# Swapping side chains on a nanobody against a DUF2249 protein

The target was a DUF2249 domain-containing protein from Rhodanobacteraceae.

Target sequence: MQAKPFPPRRADDAVLPELDLRWLPSPEPMLRALAAADALLPGQAVQVLTPLMPAPLLDALESRGLRATAFALPTGGARVLIRCPDGDDAASA

Starting nanobody, numbered sequentially along the chain: QLQLVESGGGLVQAGGSMRLSCAASRNIDGLTVGWHRQAPGKQRELVAKIAYDRTAYADSVKGRFTISRDNTKNTVYLQMNSLKVEDTAVYYCAAFDYRTVLLYWGQGTQVTVSS

In silico complex, binder last:
Amino acid sequence: MQAKPFPPRRADDAVLPELDLRWLPSPEPMLRALAAADALLPGQAVQVLTPLMPAPLLDALESRGLRATAFALPTGGARVLIRCPDGDDAASA
Amino acid sequence: QLQLVESGGGLVQAGGSMRLSCAASRNIDGLTVGWHRQAPGKQRELVAKIAYDRTAYADSVKGRFTISRDNTKNTVYLQMNSLKVEDTAVYYCAAFDYRTVLLYWGQGTQVTVSS
């Protein structure tokens, strides 16, 4: 899977970058989703496609102060919209 | 492949200043670059990150540290002022590339703040 050349956009953009992690073996989808989320700056968002419904990922994102919404995919797995809130420039891992 | 090389670390007296550099092996446009640190016996923590003209900082360094970049030199800097003993750590440069969904790390540079 080749990555798109675009960096993440603001959460209110019409088209958000989508990172397909469904081809990766465990534990890579969670590790790479967290790396992508940790790279978001305030006001940015990204979508990831995970091979499984990602309750541990959602918990980890919440603990990082990010907002995440997961949508089940018909073929299995999930689309997870990850948003970094505006105005919060605290960075702690 | 992306390689990151940190430099600028060393020994500095508390209250002093130091600038770290992270040289990338290719253009850093479109990358999110950050500095992390790991003190002995502690977990690695994010210090600062930059993408385009946006930055974010850990609460413990706000107002004292400034992250910046020079795209013409493919280099990211961490200016550290008003250094404290608790800033002592190995500092690592990291870069995330949304195109490959990969995180790259440098080898680290030691910063030691003496009282």

All structures and binding effects here were computed, not measured.

## I50P and Y52D

With I50P and Y52D, predicted binding deteriorated sharply relative to the starting design. In the binder's CDR2, I50 had grazed target L41 and Y52 had rested against target P7. The variant could not be placed reliably. Proline may have distorted the backbone, though its effect could not be separated from that of losing the ring. The starting design remained the current lead.

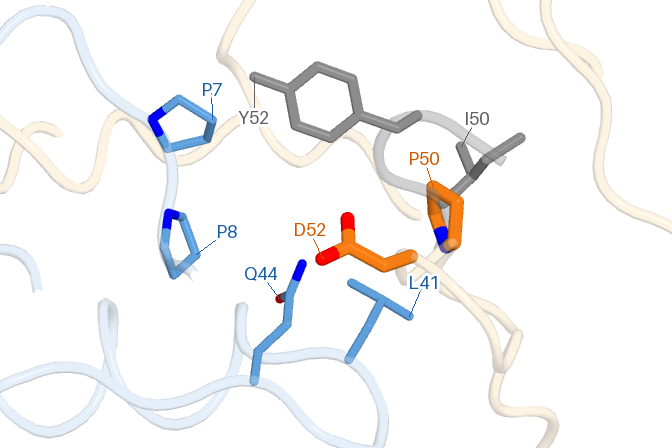
I50P and Y52D on the earlier pose, with old side chains gray, new ones orange, and target P7, P8, L41 and Q44 blue. The close-ups each come from a single predicted structure, whose polar contacts are dashed; a bond that most other predictions lack is treated as absent in the text.

## T32I and A56I

Once T32I and A56I were introduced, the modelled interaction weakened greatly. Binder T32, in CDR1, had touched target A39 and hydrogen-bonded to its backbone, while A56 in CDR2 made only glancing contacts. No dependable pose emerged. Isoleucine lacks threonine's hydroxyl, so losing that bond was a plausible cause.

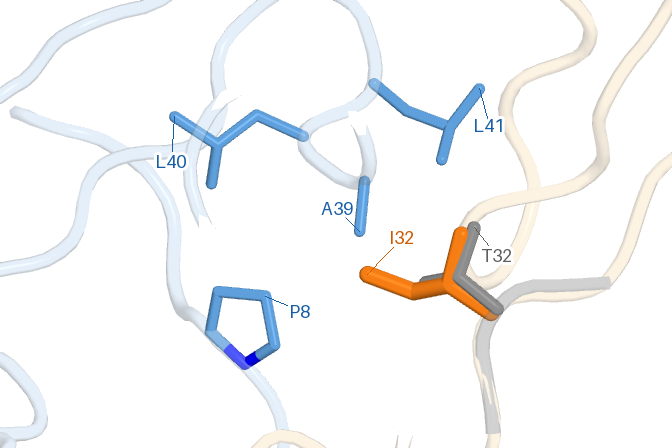
T32I on the earlier pose, beside target P8, A39, L40 and L41.

## A58R and V101Q

Next came A58R and V101Q: predicted binding was far worse. Binder A58, in CDR2, had no lasting contact, but V101 in CDR3 had nestled against target L19, L21 and R32. The variant found no convincing fit, perhaps because a polar amide suited those leucines poorly.

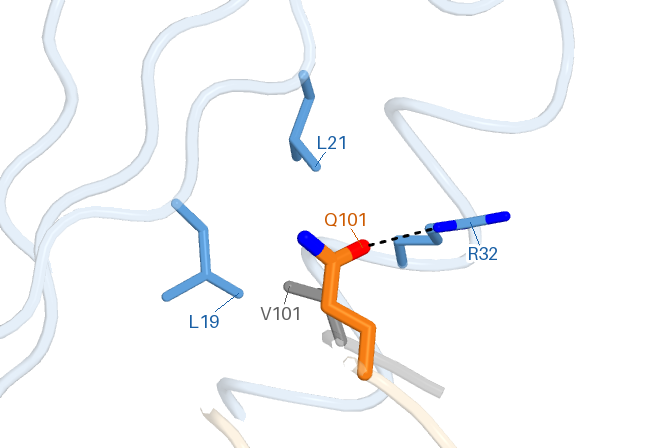
V101Q with target L19, L21 and R32.

## Y52L and T55M

For Y52L and T55M, computed binding fell below that of the current lead. Neither new CDR2 side chain held on to the target, whereas Y52 had met target P7 and T55 had brushed target L41, P42 and D89.

The pose moved, bringing binder L46 onto target D38 and binder Y98 onto target P17 and L40. However, binder K49 and R54 left target L41, and R54 lost its hydrogen bond to the backbone of target P42. The losses apparently outweighed the gains.

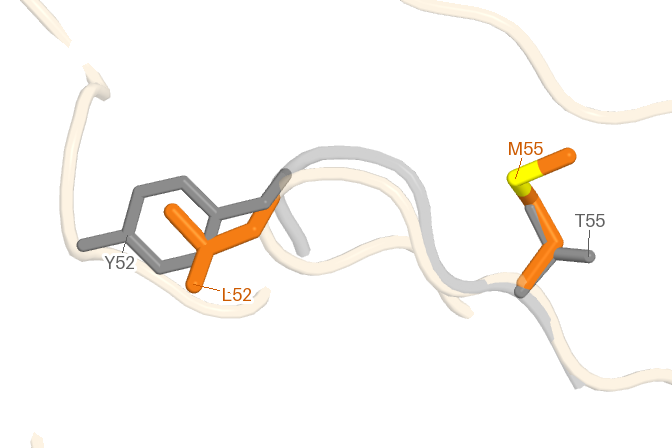
Y52L and T55M, with the old binder laid onto the new pose and no target residue near enough to draw.

## A56L and V101I

After A56L and V101I went in, the predicted interaction weakened. Binder L56 pressed against target P42, A91 and S92, where alanine had made only light contact, and binder I101 kept valine's partners. Elsewhere, binder A51 left target L41, and binder Y98 lost its hydrogen bond to the backbone of target A36. The added bulk may have unsettled the fit.

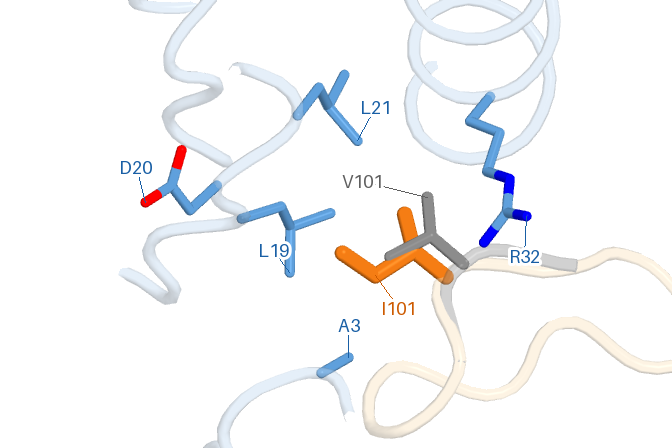
V101I among target A3, L19, D20, L21 and R32.

## R54S and A58Y

The next pair was R54S and A58Y, both in CDR2: modelled binding worsened. Binder R54 had sat near the like charge of target R10, but it had also lain against target L41 and Q44 and hydrogen-bonded to the backbone of P42.

In a shifted pose, binder S54 met target F6 instead, Y58 found no steady partner, and binder T100 lost its backbone hydrogen bond to target R32. Arginine's contacts may have been worth more than any repulsion cost.

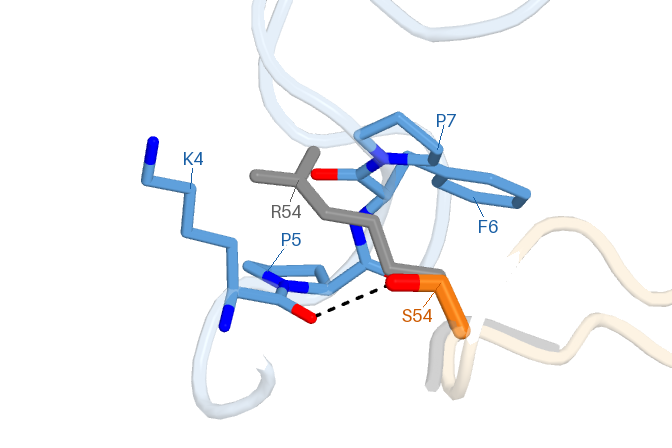
R54S near target K4, P5, F6 and P7, with the old binder laid onto the new pose.

## Y98F and V101A

With Y98F and V101A in CDR3, predicted binding improved over the current lead. Binder Y98 had touched target P8, L19, A36, A39 and V46 and hydrogen-bonded to the A36 backbone. F98 gave up that bond and settled against target A36, A39, L40 and V46. Binder A101 kept target L19 and R32 but no longer reached L21.

A plain ring may have suited this nonpolar patch better, or alanine may have given the loop room. Both swaps were carried forward into the current lead.

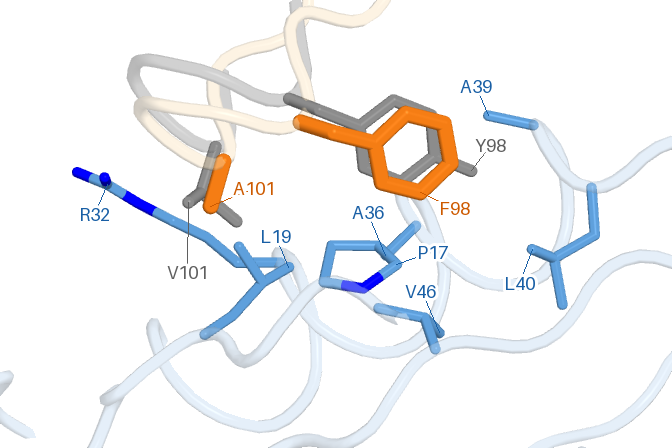
Y98F and V101A with target P17, L19, R32, A36, A39, L40 and V46.

## Y57H and F96V

Once Y57H and F96V were made, the computed interaction weakened severely. Binder Y57, in CDR2, had no stable contact, while F96 in CDR3 had covered A35, A36 and A39 on a target helix. The variant had no trustworthy pose. Alanines leave a shallow surface that a ring can span, and valine was probably too short for it.

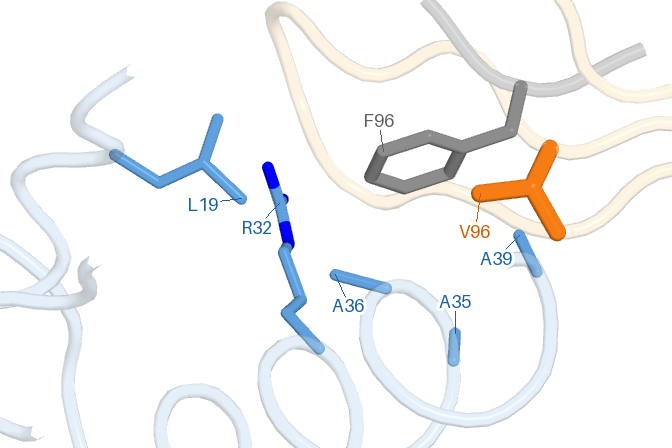
F96V facing target L19, R32, A35, A36 and A39.

## I50E and F98R

Then came I50E and F98R: predicted binding worsened greatly. Binder I50 had only skimmed target L41, but F98 had sat among nonpolar target residues, including L40 and V46. No reliable complex was found. Burying a charge is costly, which could explain trouble at either position.

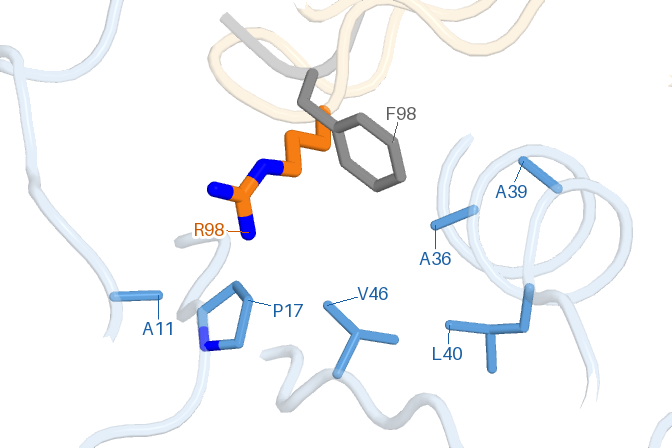
F98R with target A11, P17, A36, A39, L40 and V46.

## A51Y and F96S

For A51Y and F96S, modelled binding dropped far below the current lead. Binder A51, in CDR2, had touched target L41, and F96 had covered the target's helical alanines. The variant's placement was uncertain. Small, polar serine was probably a poor substitute for the ring, although tyrosine's bulk could also have mattered.

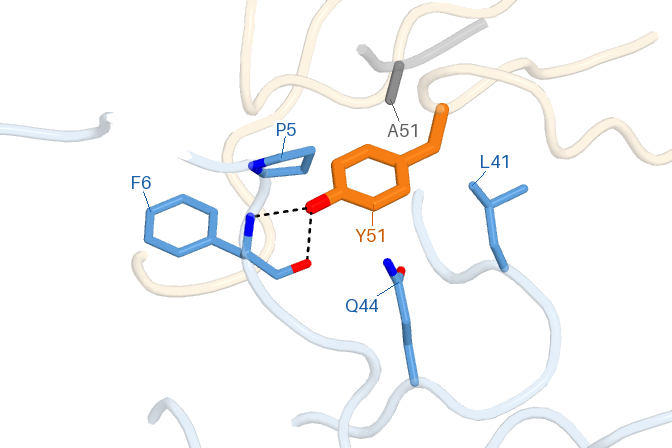
A51Y beside target P5, F6, L41 and Q44.

## Y52D and L102R

After Y52D and L102R were introduced, the predicted interaction stayed about the same. Binder Y52 had no steady contact in the current lead, and D52 only grazed target P7. In CDR3, binder L102 had leaned on target R32, whereas R102 put a like charge near it, for reasons unclear at little net cost.

Neither swap was kept. The tolerance of D52 suggested that proline had been the larger problem in the first variant, though the lead had since changed.

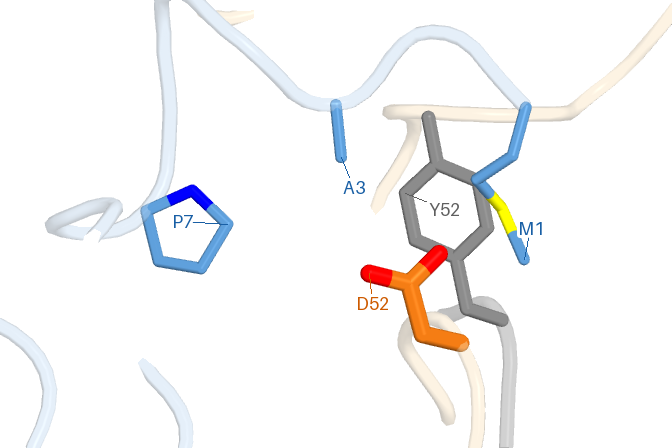
Y52D near target M1, A3 and P7.

## F96M and T100Y

The following variant carried F96M and T100Y: computed binding was much worse. Binder F96 had lain across the target helix, and the backbone of T100 had hydrogen-bonded to target R32. No credible pose remained. Flexible methionine may not have replaced a flat ring, or tyrosine may have crowded the loop.

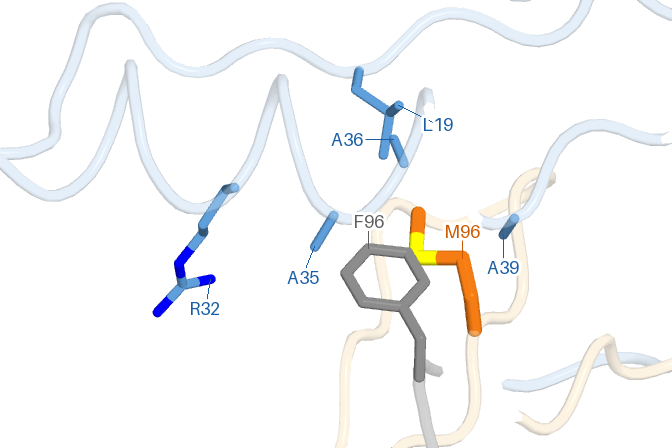
F96M with target L19, R32, A35, A36 and A39.

## F98R and A101T

With F98R and A101T, predicted binding deteriorated steeply against the current lead. Binder F98 had occupied the nonpolar patch and A101 had met target L19 and R32, but the variant could not be positioned with confidence. As before, arginine at 98 was the likely culprit, though it was never tried alone.

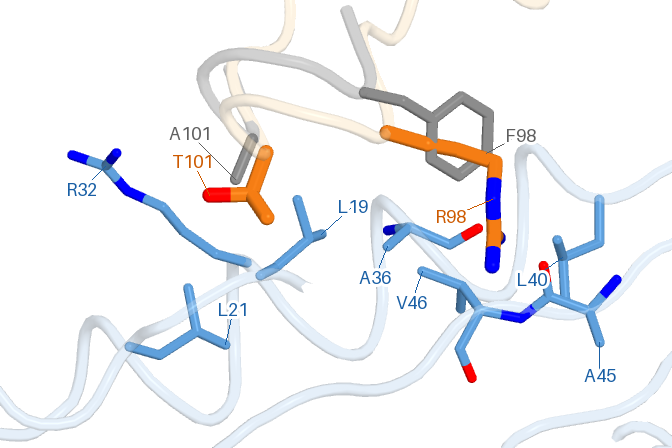
F98R and A101T on the earlier pose, with target L19, L21, R32, A36, L40, A45 and V46.

## K49M and A101W

Once K49M and A101W were in place, the modelled interaction weakened drastically. Binder K49, in CDR2, had rested on target L41 and hydrogen-bonded to the backbone of D38 and L40. Methionine cannot donate those bonds, and tryptophan may have been too large for alanine's spot by target L19 and R32. There was no dependable structure to distinguish these explanations.

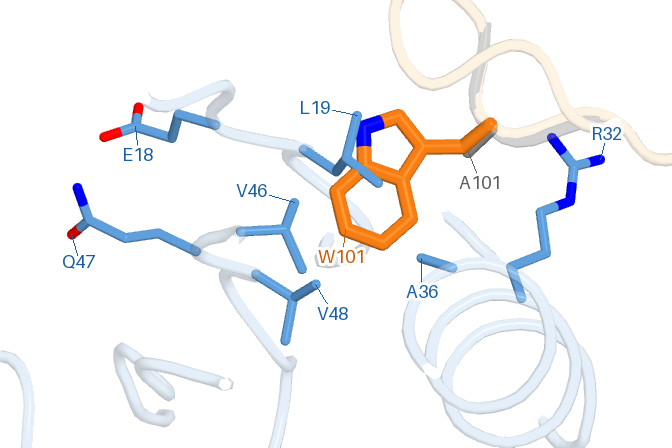
A101W on the earlier pose, near target E18, L19, R32, A36 and V46 to V48.

## T32Y and F96D

Next were T32Y and F96D: predicted binding was far poorer. Binder T32 and F96 had both touched target A39, with T32 also bonding to its backbone. The variant had no clear pose. Tyrosine probably could not reproduce threonine's short-range bond, and aspartate offered a charge to a nonpolar surface.

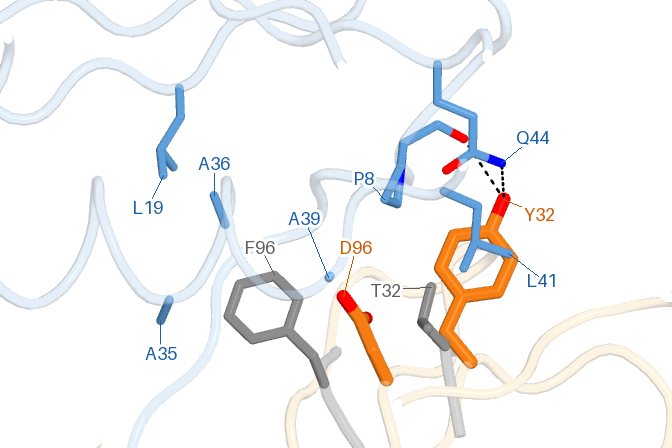
T32Y and F96D with target P8, L19, A35, A36, A39, L41 and Q44.

## D29I and A51R

For D29I and A51R, computed binding improved on the current lead. Binder position 29, in CDR1, had no steady contact before or after. In a shifted pose, binder R51 kept alanine's contact with target L41 and also lay against target Q44, forming both side-chain and backbone hydrogen bonds with it.

Arginine's long stem and polar tip plausibly suited this pairing of leucine and glutamine, although D29I could have contributed indirectly. Both swaps were kept.

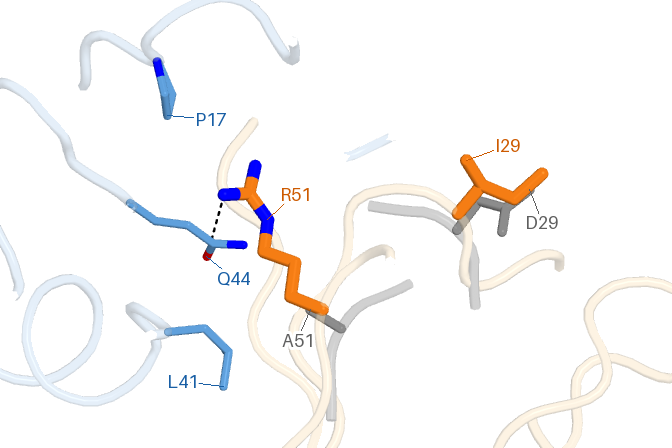
A51R and D29I with target P17, L41 and Q44.

## The design with D29I, A51R, Y98F and V101A

This combination was the best overall, with a confidently modelled interface and far better predicted binding than the start.

Final sequence: QLQLVESGGGLVQAGGSMRLSCAASRNIIGLTVGWHRQAPGKQRELVAKIRYDRTAYADSVKGRFTISRDNTKNTVYLQMNSLKVEDTAVYYCAAFDFRTALLYWGQGTQVTVSS

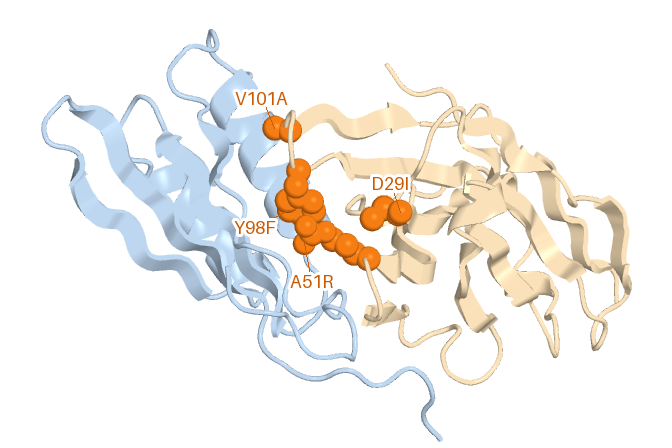
The final complex, with the target pale blue, the binder pale orange, and the side chains changed by D29I, A51R, Y98F and V101A as orange spheres.

## What this target wants

The predictions favored nonpolar coverage from CDR3: binder F96 over target A35, A36 and A39, and binder F98 against target P17, A39, L40 and V46. Nearby, compact binder A101 fitted against target L19 and R32, and the T100 backbone bonded to R32.

They also favored well-placed hydrogen bond donors. Short binder T32 reached the backbone of target A39, K49 that of target D38 and L40, and R54 that of target P42, while binder R51 engaged target Q44.

Because swaps came in pairs, blame for any single one remained an inference. With that caution, the predictions argued against losing the ring at binder 96, putting a charge at 98, placing proline or a charge at 50, making 101 bulky or polar, or replacing the hydrogen-bonding side chains at 32, 49 and 54.